# A nanobody against a Halorubrum BppU N-terminal domain protein

How does a binder cover a surface that mixes carboxylates, aromatic rings and exposed backbone? Each calls for different chemistry, and on this BppU N-terminal domain-containing protein from Halorubrum they lie side by side. All structures here are computed, and every effect on binding is a judgment drawn from a predicted interface, with nothing measured.

The target sequence, possibly one domain of the protein: MAVELTNTDDQARTFHLALETESGMLDWQSHRTDAGVTERVTITPSGDASPVALHGSVEEFAGSVNILGVDDLDEDYCLRFNFWYEHPADERPQLAQVTDIEC

The starting binder, a 124-residue nanobody: QVQLQESGGGLVQTGGSLRLSCKASGRTSSIIAMAWSRQAPGKQREFVASIIVFIGMTYYSGSVKGRFTVSRDNAKETVYLQMNDLKPEDSAVYYCAANTRFGRVTRLEYYDYWGRGTQVTVSS

The two are predicted to dock like this:
Amino acid sequence: MAVELTNTDDQARTFHLALETESGMLDWQSHRTDAGVTERVTITPSGDASPVALHGSVEEFAGSVNILGVDDLDEDYCLRFNFWYEHPADERPQLAQVTDIEC
Amino acid sequence: QVQLQESGGGLVQTGGSLRLSCKASGRTSSIIAMAWSRQAPGKQREFVASIIVFIGMTYYSGSVKGRFTVSRDNAKETVYLQMNDLKPEDSAVYYCAANTRFGRVTRLEYYDYWGRGTQVTVSS
């Protein structure tokens, strides 16, 4: 599964991510993203358990998004997410699943 | 649903210390962040401290920074507020809160679940 990290801030920021599966939470990953950079990271589940949620944090923002469409899309689609950080914050950094899926 | 129960409030003298606890129960695996707030009589509820549960990052209001420490016991689903060098202006009802949605962990409006509160009274 792929996560697009977008840092529009004027400082480097570290994004923290963890995938939750039916069998539990995978290890947290940290990705330092330079000012003004968008980067794509891949999270590979290490088991057979289905993805359930993606958890994320950046600076003082944190939360999760439930993963949808796994049973319907696992043959023809990738799971994709945007994780967005902006400064001077409009105070709405986001973590969301992308429904427009091209692998 | 998440349920929160505060404990550890009481009467303490100026310069003293007190440790508050907040135990979470219910769907605790969905909790991403926990926070402490306080409300003194005649005042608005204010942010005190928060912790992003999984990575242990902590945030403090300016009025308590350096005196208060928020921490988590991973095994007990419990968050603590260690309050040192207490002052009369720290007297308030202290509330625990939890966040399960994406948001700013220092803003009280992002917290969906709240405890009933515990009274802290600091005498001169």

Numbering is sequential along each chain, with no antibody scheme. Each step edits the parent, meaning the best binder so far.

## The CDR3 and CDR2 loops

In step 1, the predicted outcome of p.Gly103Phe for engagement of the target is a loss. The binder's Gly103, in CDR3, makes a backbone-to-backbone hydrogen bond with target Ala62. The variant cannot be placed reliably, but a ring plausibly crowds this close approach of two main chains. Glycine stays.

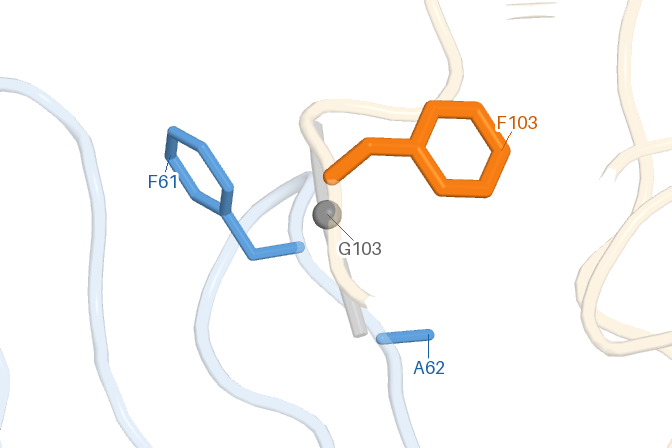
The p.Gly103Phe edit beside target Phe61 and Ala62, with the old side chain gray, the new one orange and target residues blue. Only one of the repeated predictions is pictured each time, with dashes for its possible hydrogen bonds; the discussion ignores those that don't recur across predictions.

With p.Phe54Lys + p.Phe102His, in step 2, predicted binding goes down. In the parent, CDR2's Phe54 rests on target Met25 and Trp28, while CDR3's Phe102 covers a patch including target Phe61, Phe83 and Leu95. Both edits put polar groups where nonpolar rings were packing. No dependable pose emerges, neither edit can be blamed alone, and both are dropped.

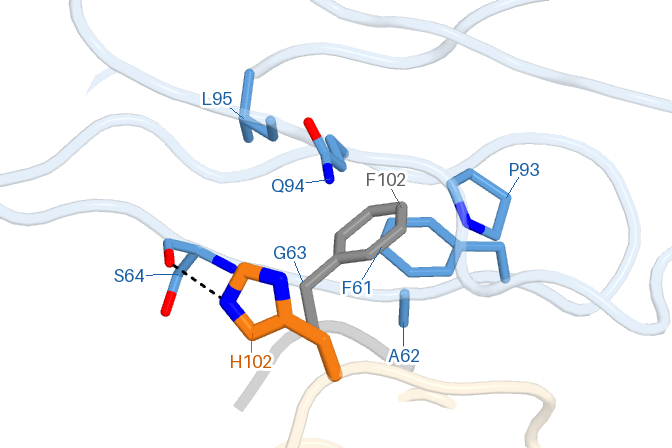
The p.Phe102His edit with target Phe61, Ala62, Gly63 and Leu95.

The computed effect of p.Ile52Thr, in step 3, is negative. The binder's Ile52, in CDR2, lies against target Ser57 and Ala62. Threonine keeps the β-branch but offers less hydrocarbon, which may weaken that fit, although its pose is too uncertain to tell. Isoleucine is retained.

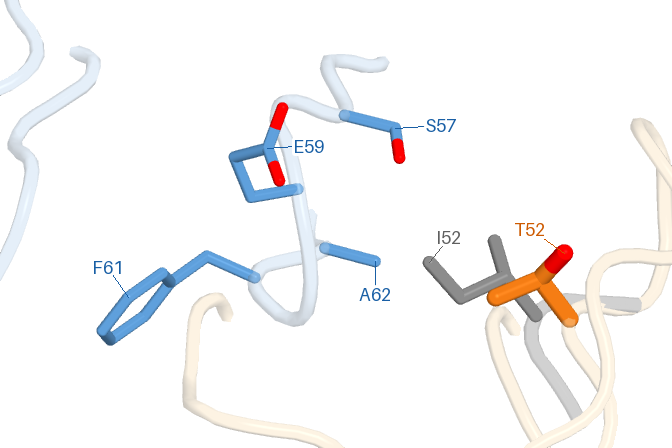
The p.Ile52Thr edit near target Ser57 and Ala62.

In step 4, the p.Gly103Asp + p.Arg104Pro variant's predicted affinity probably sinks below the parent's. The binder's Arg104 forms a salt bridge with target Glu60 and touches Phe61 and Glu91. Aspartate brings negative charge toward an acidic surface, and proline constrains the backbone beside the bond to target Ala62. Either could matter, but the model settles on no clear arrangement, and the pair is discarded.

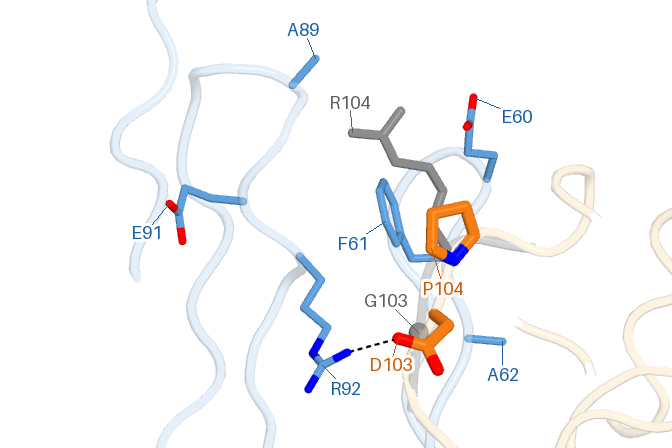
The p.Gly103Asp + p.Arg104Pro edits near target Glu60, Phe61, Ala62 and Glu91.

## The acidic flank beside CDR3

For p.Arg104Tyr, in step 5, the modelled outcome is an improvement. The salt bridge disappears, while the tyrosine keeps contact with target Phe61 and hydrogen-bonds to Glu86. Elsewhere, the binder's Phe54 gains target Ala18, His55 and Gly56, and its Ile32, Ile52 and Phe102 give up some packing. The benefit may therefore come partly from a reseating of the whole binder. This variant becomes the parent.

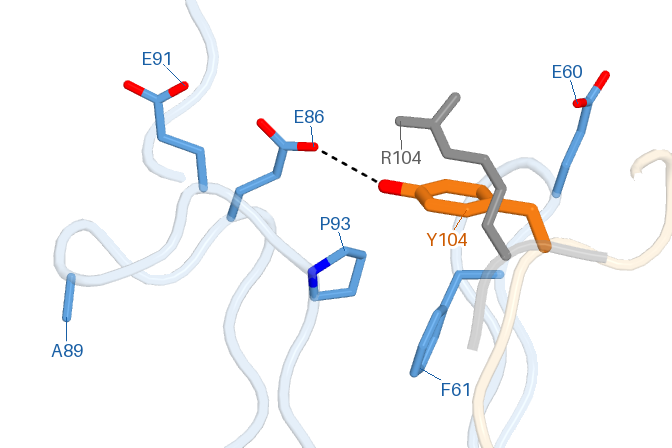
The p.Arg104Tyr edit among target Glu60, Phe61, Glu86 and Glu91.

Step 6 makes p.Tyr104Phe, and expected binding goes down sharply. Removing the hydroxyl removes the group that bonds to target Glu86, and the complex no longer has a trustworthy pose. A likely reading is that a wholly nonpolar ring sits poorly among these carboxylates, which is different from saying that this particular bond is indispensable. Tyrosine remains.

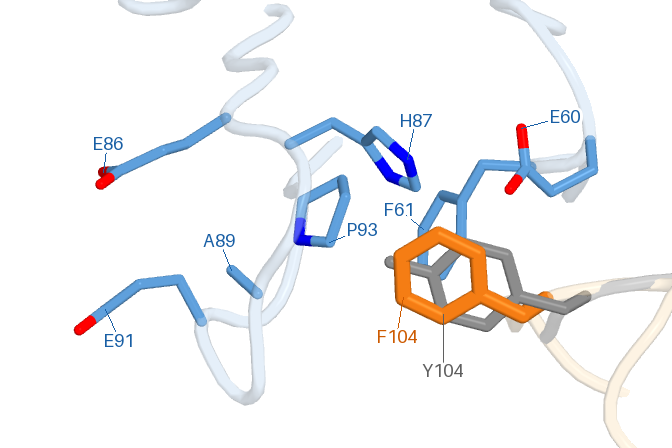
The p.Tyr104Phe edit with target Glu60, Phe61, Glu86 and Glu91.

## CDR2 and CDR1 against the target's strands

The predicted effect of p.Ile55Phe, in step 7, is neutral. The binder's Ile55, in CDR2, leans on target His16 and Trp28. Phenylalanine keeps these and extends to target Leu17, Ala18, His55, Gly56 and Ser57, but the binder's Phe54 loses Ala18, Gly56 and Ser57. The neighboring rings seem to compete for one surface, so a longer contact list brings no net gain. The parent stands.

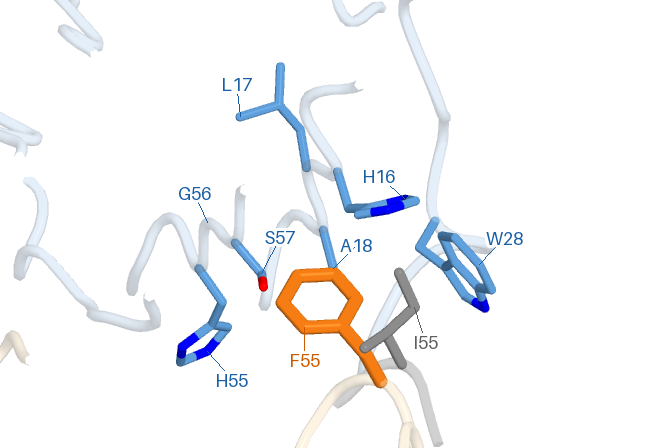
The p.Ile55Phe edit with target His16, Ala18, Trp28, His55 and Ser57.

In step 8, the computed affinity of p.Phe54Ile + p.Val105Leu probably falls far below the parent's. The binder's Phe54 now lies across target Ala18, His55, Gly56 and Ser57, while CDR3's Val105 pairs its backbone with target Glu60 and packs against it. Losing a flat ring could spoil the former fit, and losing a strand-favoring β-branch the latter. The variant's placement is uncertain and the edits cannot be separated. Neither is kept.

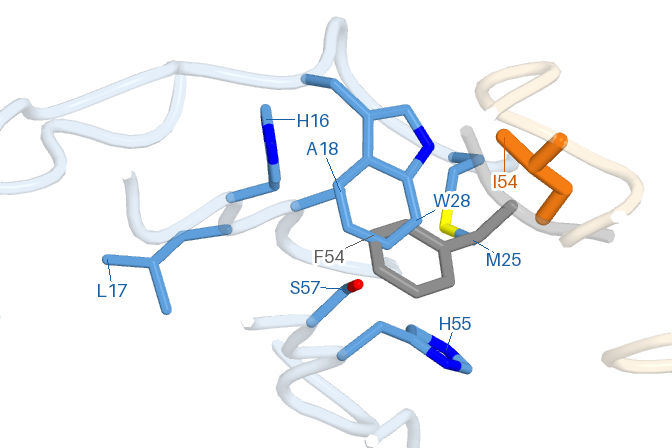
The p.Phe54Ile edit near target Ala18, Trp28, His55 and Ser57.

The outcome of p.Ile32Met, in step 9, is a predicted loss. The binder's Ile32, in CDR1, touches target Ala62 and Gly63, and methionine adds His55. The binder also gains packing from Phe102 to target Gln94 and a hydrogen bond from Tyr110 to target Arg92. However, its Phe54 leaves target Ala18, His55 and Gly56, suggesting that the longer chain displaces a more useful contact. Isoleucine stays.

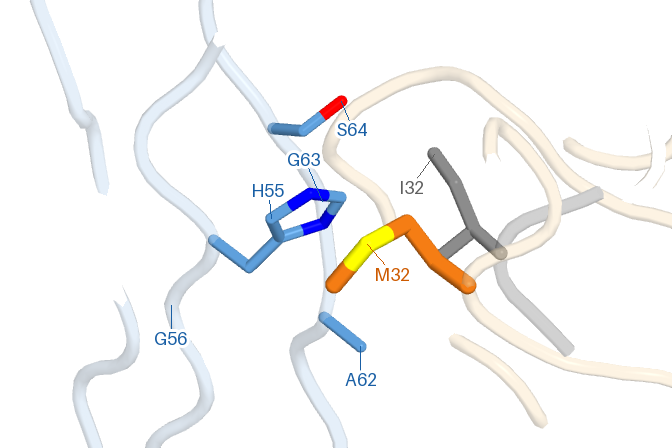
The p.Ile32Met edit beside target His55, Ala62 and Gly63.

With p.Ile52Leu, in step 10, modelled binding drops steeply. Both isomers touch target Ala62, so the direct contact does not explain the result. The binder's Phe54 does lose target Ala18, Gly56 and Ser57, and moving the branch may alter how CDR2 presents that ring. The edit is set aside.

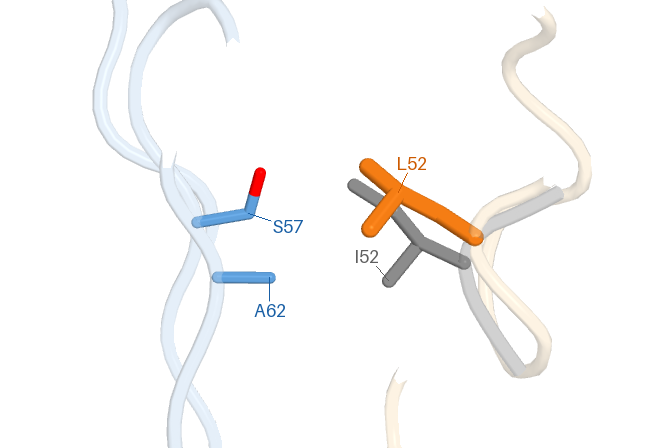
The p.Ile52Leu edit with target Ser57 and Ala62.

The expected effect of p.Ile55Leu, in step 11, is negative. Leucine meets target His16 and Trp28 just as isoleucine does, yet the binder's Phe54 again loses target Ala18, Gly56 and Ser57. Phenylalanine at binder position 55 covers that vacated surface and leucine does not, which may explain their different outcomes. Ile55 is retained.

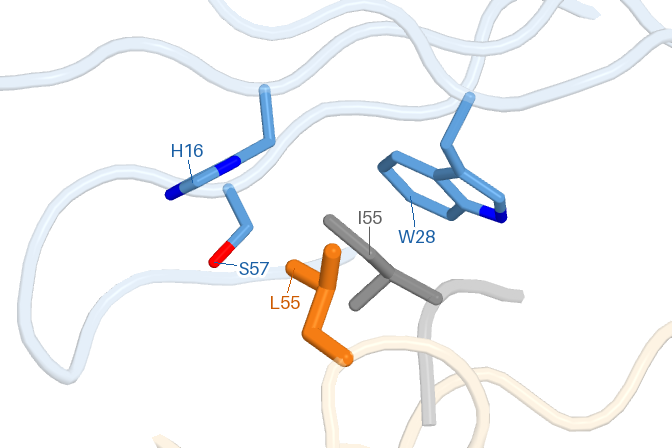
The p.Ile55Leu edit near target His16, Trp28 and Ser57.

## CDR3 around target Phe61 and Ala62

In step 12, the p.Asn99Met variant's predicted affinity probably rises above the parent's. The binder's Asn99, in CDR3, has no consistent contact with the target, and methionine only grazes target Ala62, while the binder's Phe54 gains target Leu17. These small changes hardly explain the gain, so better support for the loop is only a conjecture. Met99 is carried forward.

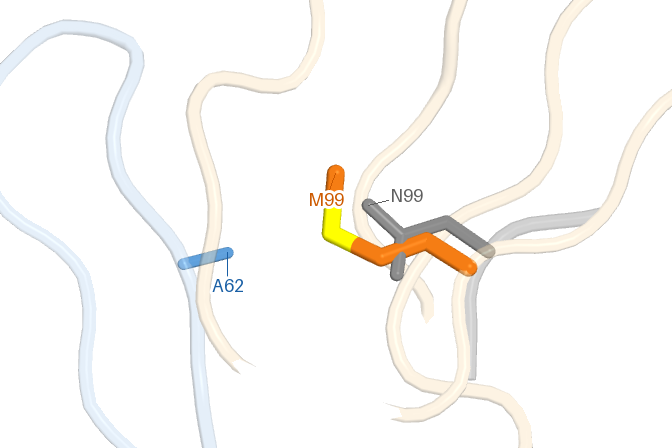
The p.Asn99Met edit beside target Ala62.

For p.Phe102Met + p.Gly103Lys, in step 13, the computed outcome is a large loss. In this parent, the binder's Phe102 contacts only target Phe61, and methionine adds Gly63, Ser64 and Leu95. Lysine preserves the backbone bond to target Ala62 but puts its positive charge near Arg92. The binder's Phe54 also loses target His16, Leu17 and Trp28. Repulsion may contribute, though neither edit is tested alone, and both are dropped.

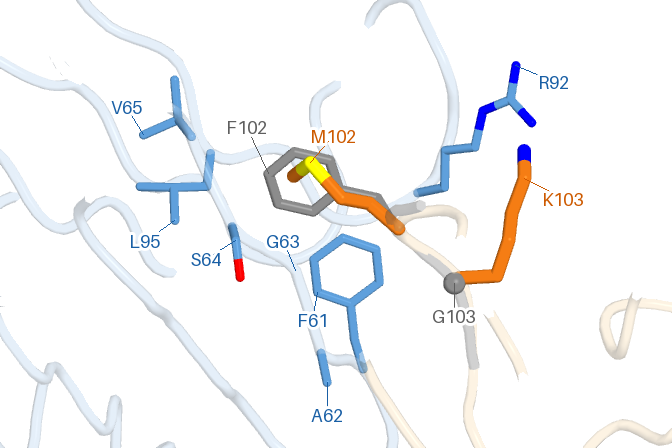
The p.Phe102Met + p.Gly103Lys edits with target Phe61, Ala62, Arg92 and Leu95.

With p.Phe102Leu, in step 14, predicted binding stays put. Leucine keeps target Phe61 and adds Gly63 and Ser64. The binder's Met99 settles against target Ala62, while its Phe54 loses target Leu17 and Trp28. An aliphatic side chain can apparently serve here as well as the ring, but the parent is unchanged.

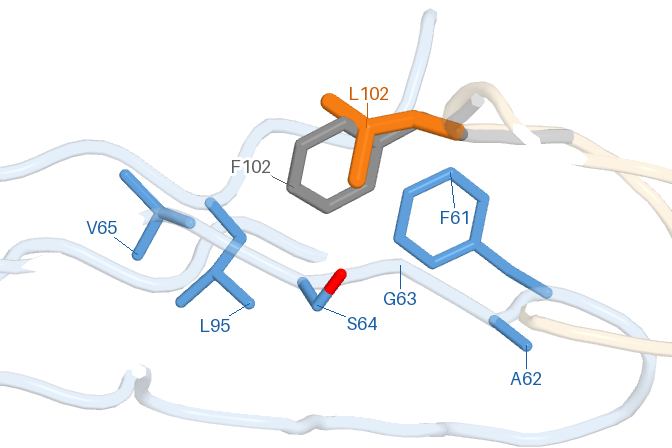
The p.Phe102Leu edit near target Phe61, Gly63 and Ser64.

The modelled effect of p.Phe102Tyr + p.Tyr104Ser, in step 15, is positive. The binder's Tyr102 reaches beyond target Phe61 to Ala62, Gly63, Phe83, Gln94 and Leu95. Its Ser104 keeps target Phe61 but gives up Glu60, Pro93 and the bond to Glu86, which is evidently dispensable in this combination. The binder's Met99 packs against target Ala62, and its Phe54 loses target Trp28. A small polar residue may leave room for the nearby ring to spread, but the credit belongs to the pair. Both edits enter the parent.

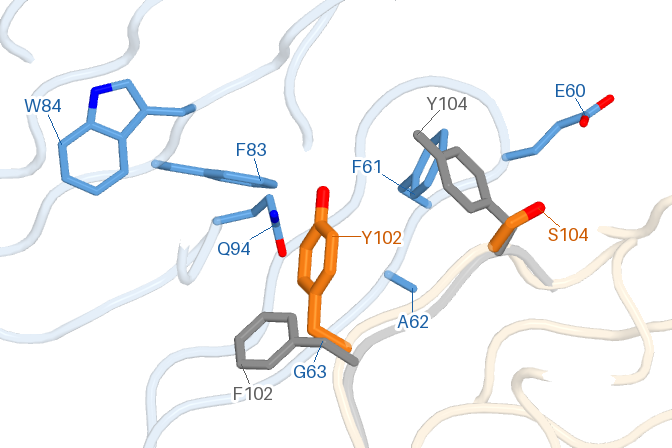
The p.Phe102Tyr + p.Tyr104Ser edits with target Glu60, Phe61, Phe83 and Gln94.

## CDR2 over target Ala62

In step 16, the expected affinity of p.Ile52Phe probably sinks far below the parent's. The binder's Ile52 sits against target Ala62, and the bulkier ring yields no credible pose. Since a smaller residue, an isomer and a larger residue all fare worse, this position seems to need isoleucine's particular shape. Isoleucine stays.

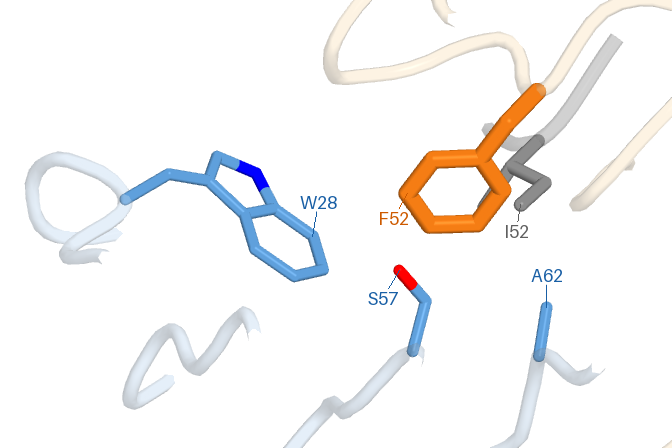
The p.Ile52Phe edit near target Trp28, Ser57 and Ala62.

## The assembled interface

The best design comes from step 15 and differs from the start by p.Asn99Met + p.Phe102Tyr + p.Arg104Ser. Its interface is modelled with confidence, and its predicted binding is far better than the starting nanobody's.

Its sequence: QVQLQESGGGLVQTGGSLRLSCKASGRTSSIIAMAWSRQAPGKQREFVASIIVFIGMTYYSGSVKGRFTVSRDNAKETVYLQMNDLKPEDSAVYYCAAMTRYGSVTRLEYYDYWGRGTQVTVSS

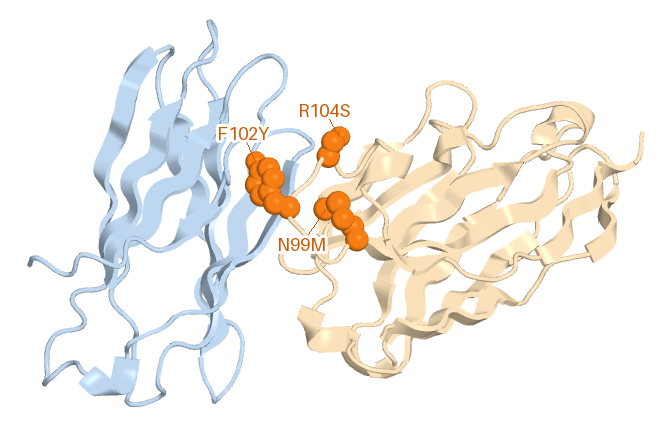
The whole final complex, with the target pale blue, the binder pale orange and side chains that differ from the start as orange spheres.

The predictions favor a CDR3 that pairs its backbone with the target, binder Gly103 to Ala62 and binder Val105 to Glu60. The binder's Tyr59 and Thr106 add hydrogen bonds to the target's Glu59 backbone and Glu60, respectively. Binder position 102 suits a sizable, largely nonpolar side chain over target Phe61, Phe83 and Leu95, with tyrosine alongside Ser104 the best combination tried. Position 104 does well with an uncharged hydroxyl-bearing residue and needs no salt bridge, while position 99 prefers methionine to asparagine.

Across the rest of the site, the predictions favor binder Phe54 lying on target Ala18 and His55 through Ser57, with isoleucines at binder positions 32, 52 and 55, although 55 tolerates phenylalanine. They discourage replacing Gly103 or Ile52, placing phenylalanine at 104, and adding contacts at the expense of Phe54.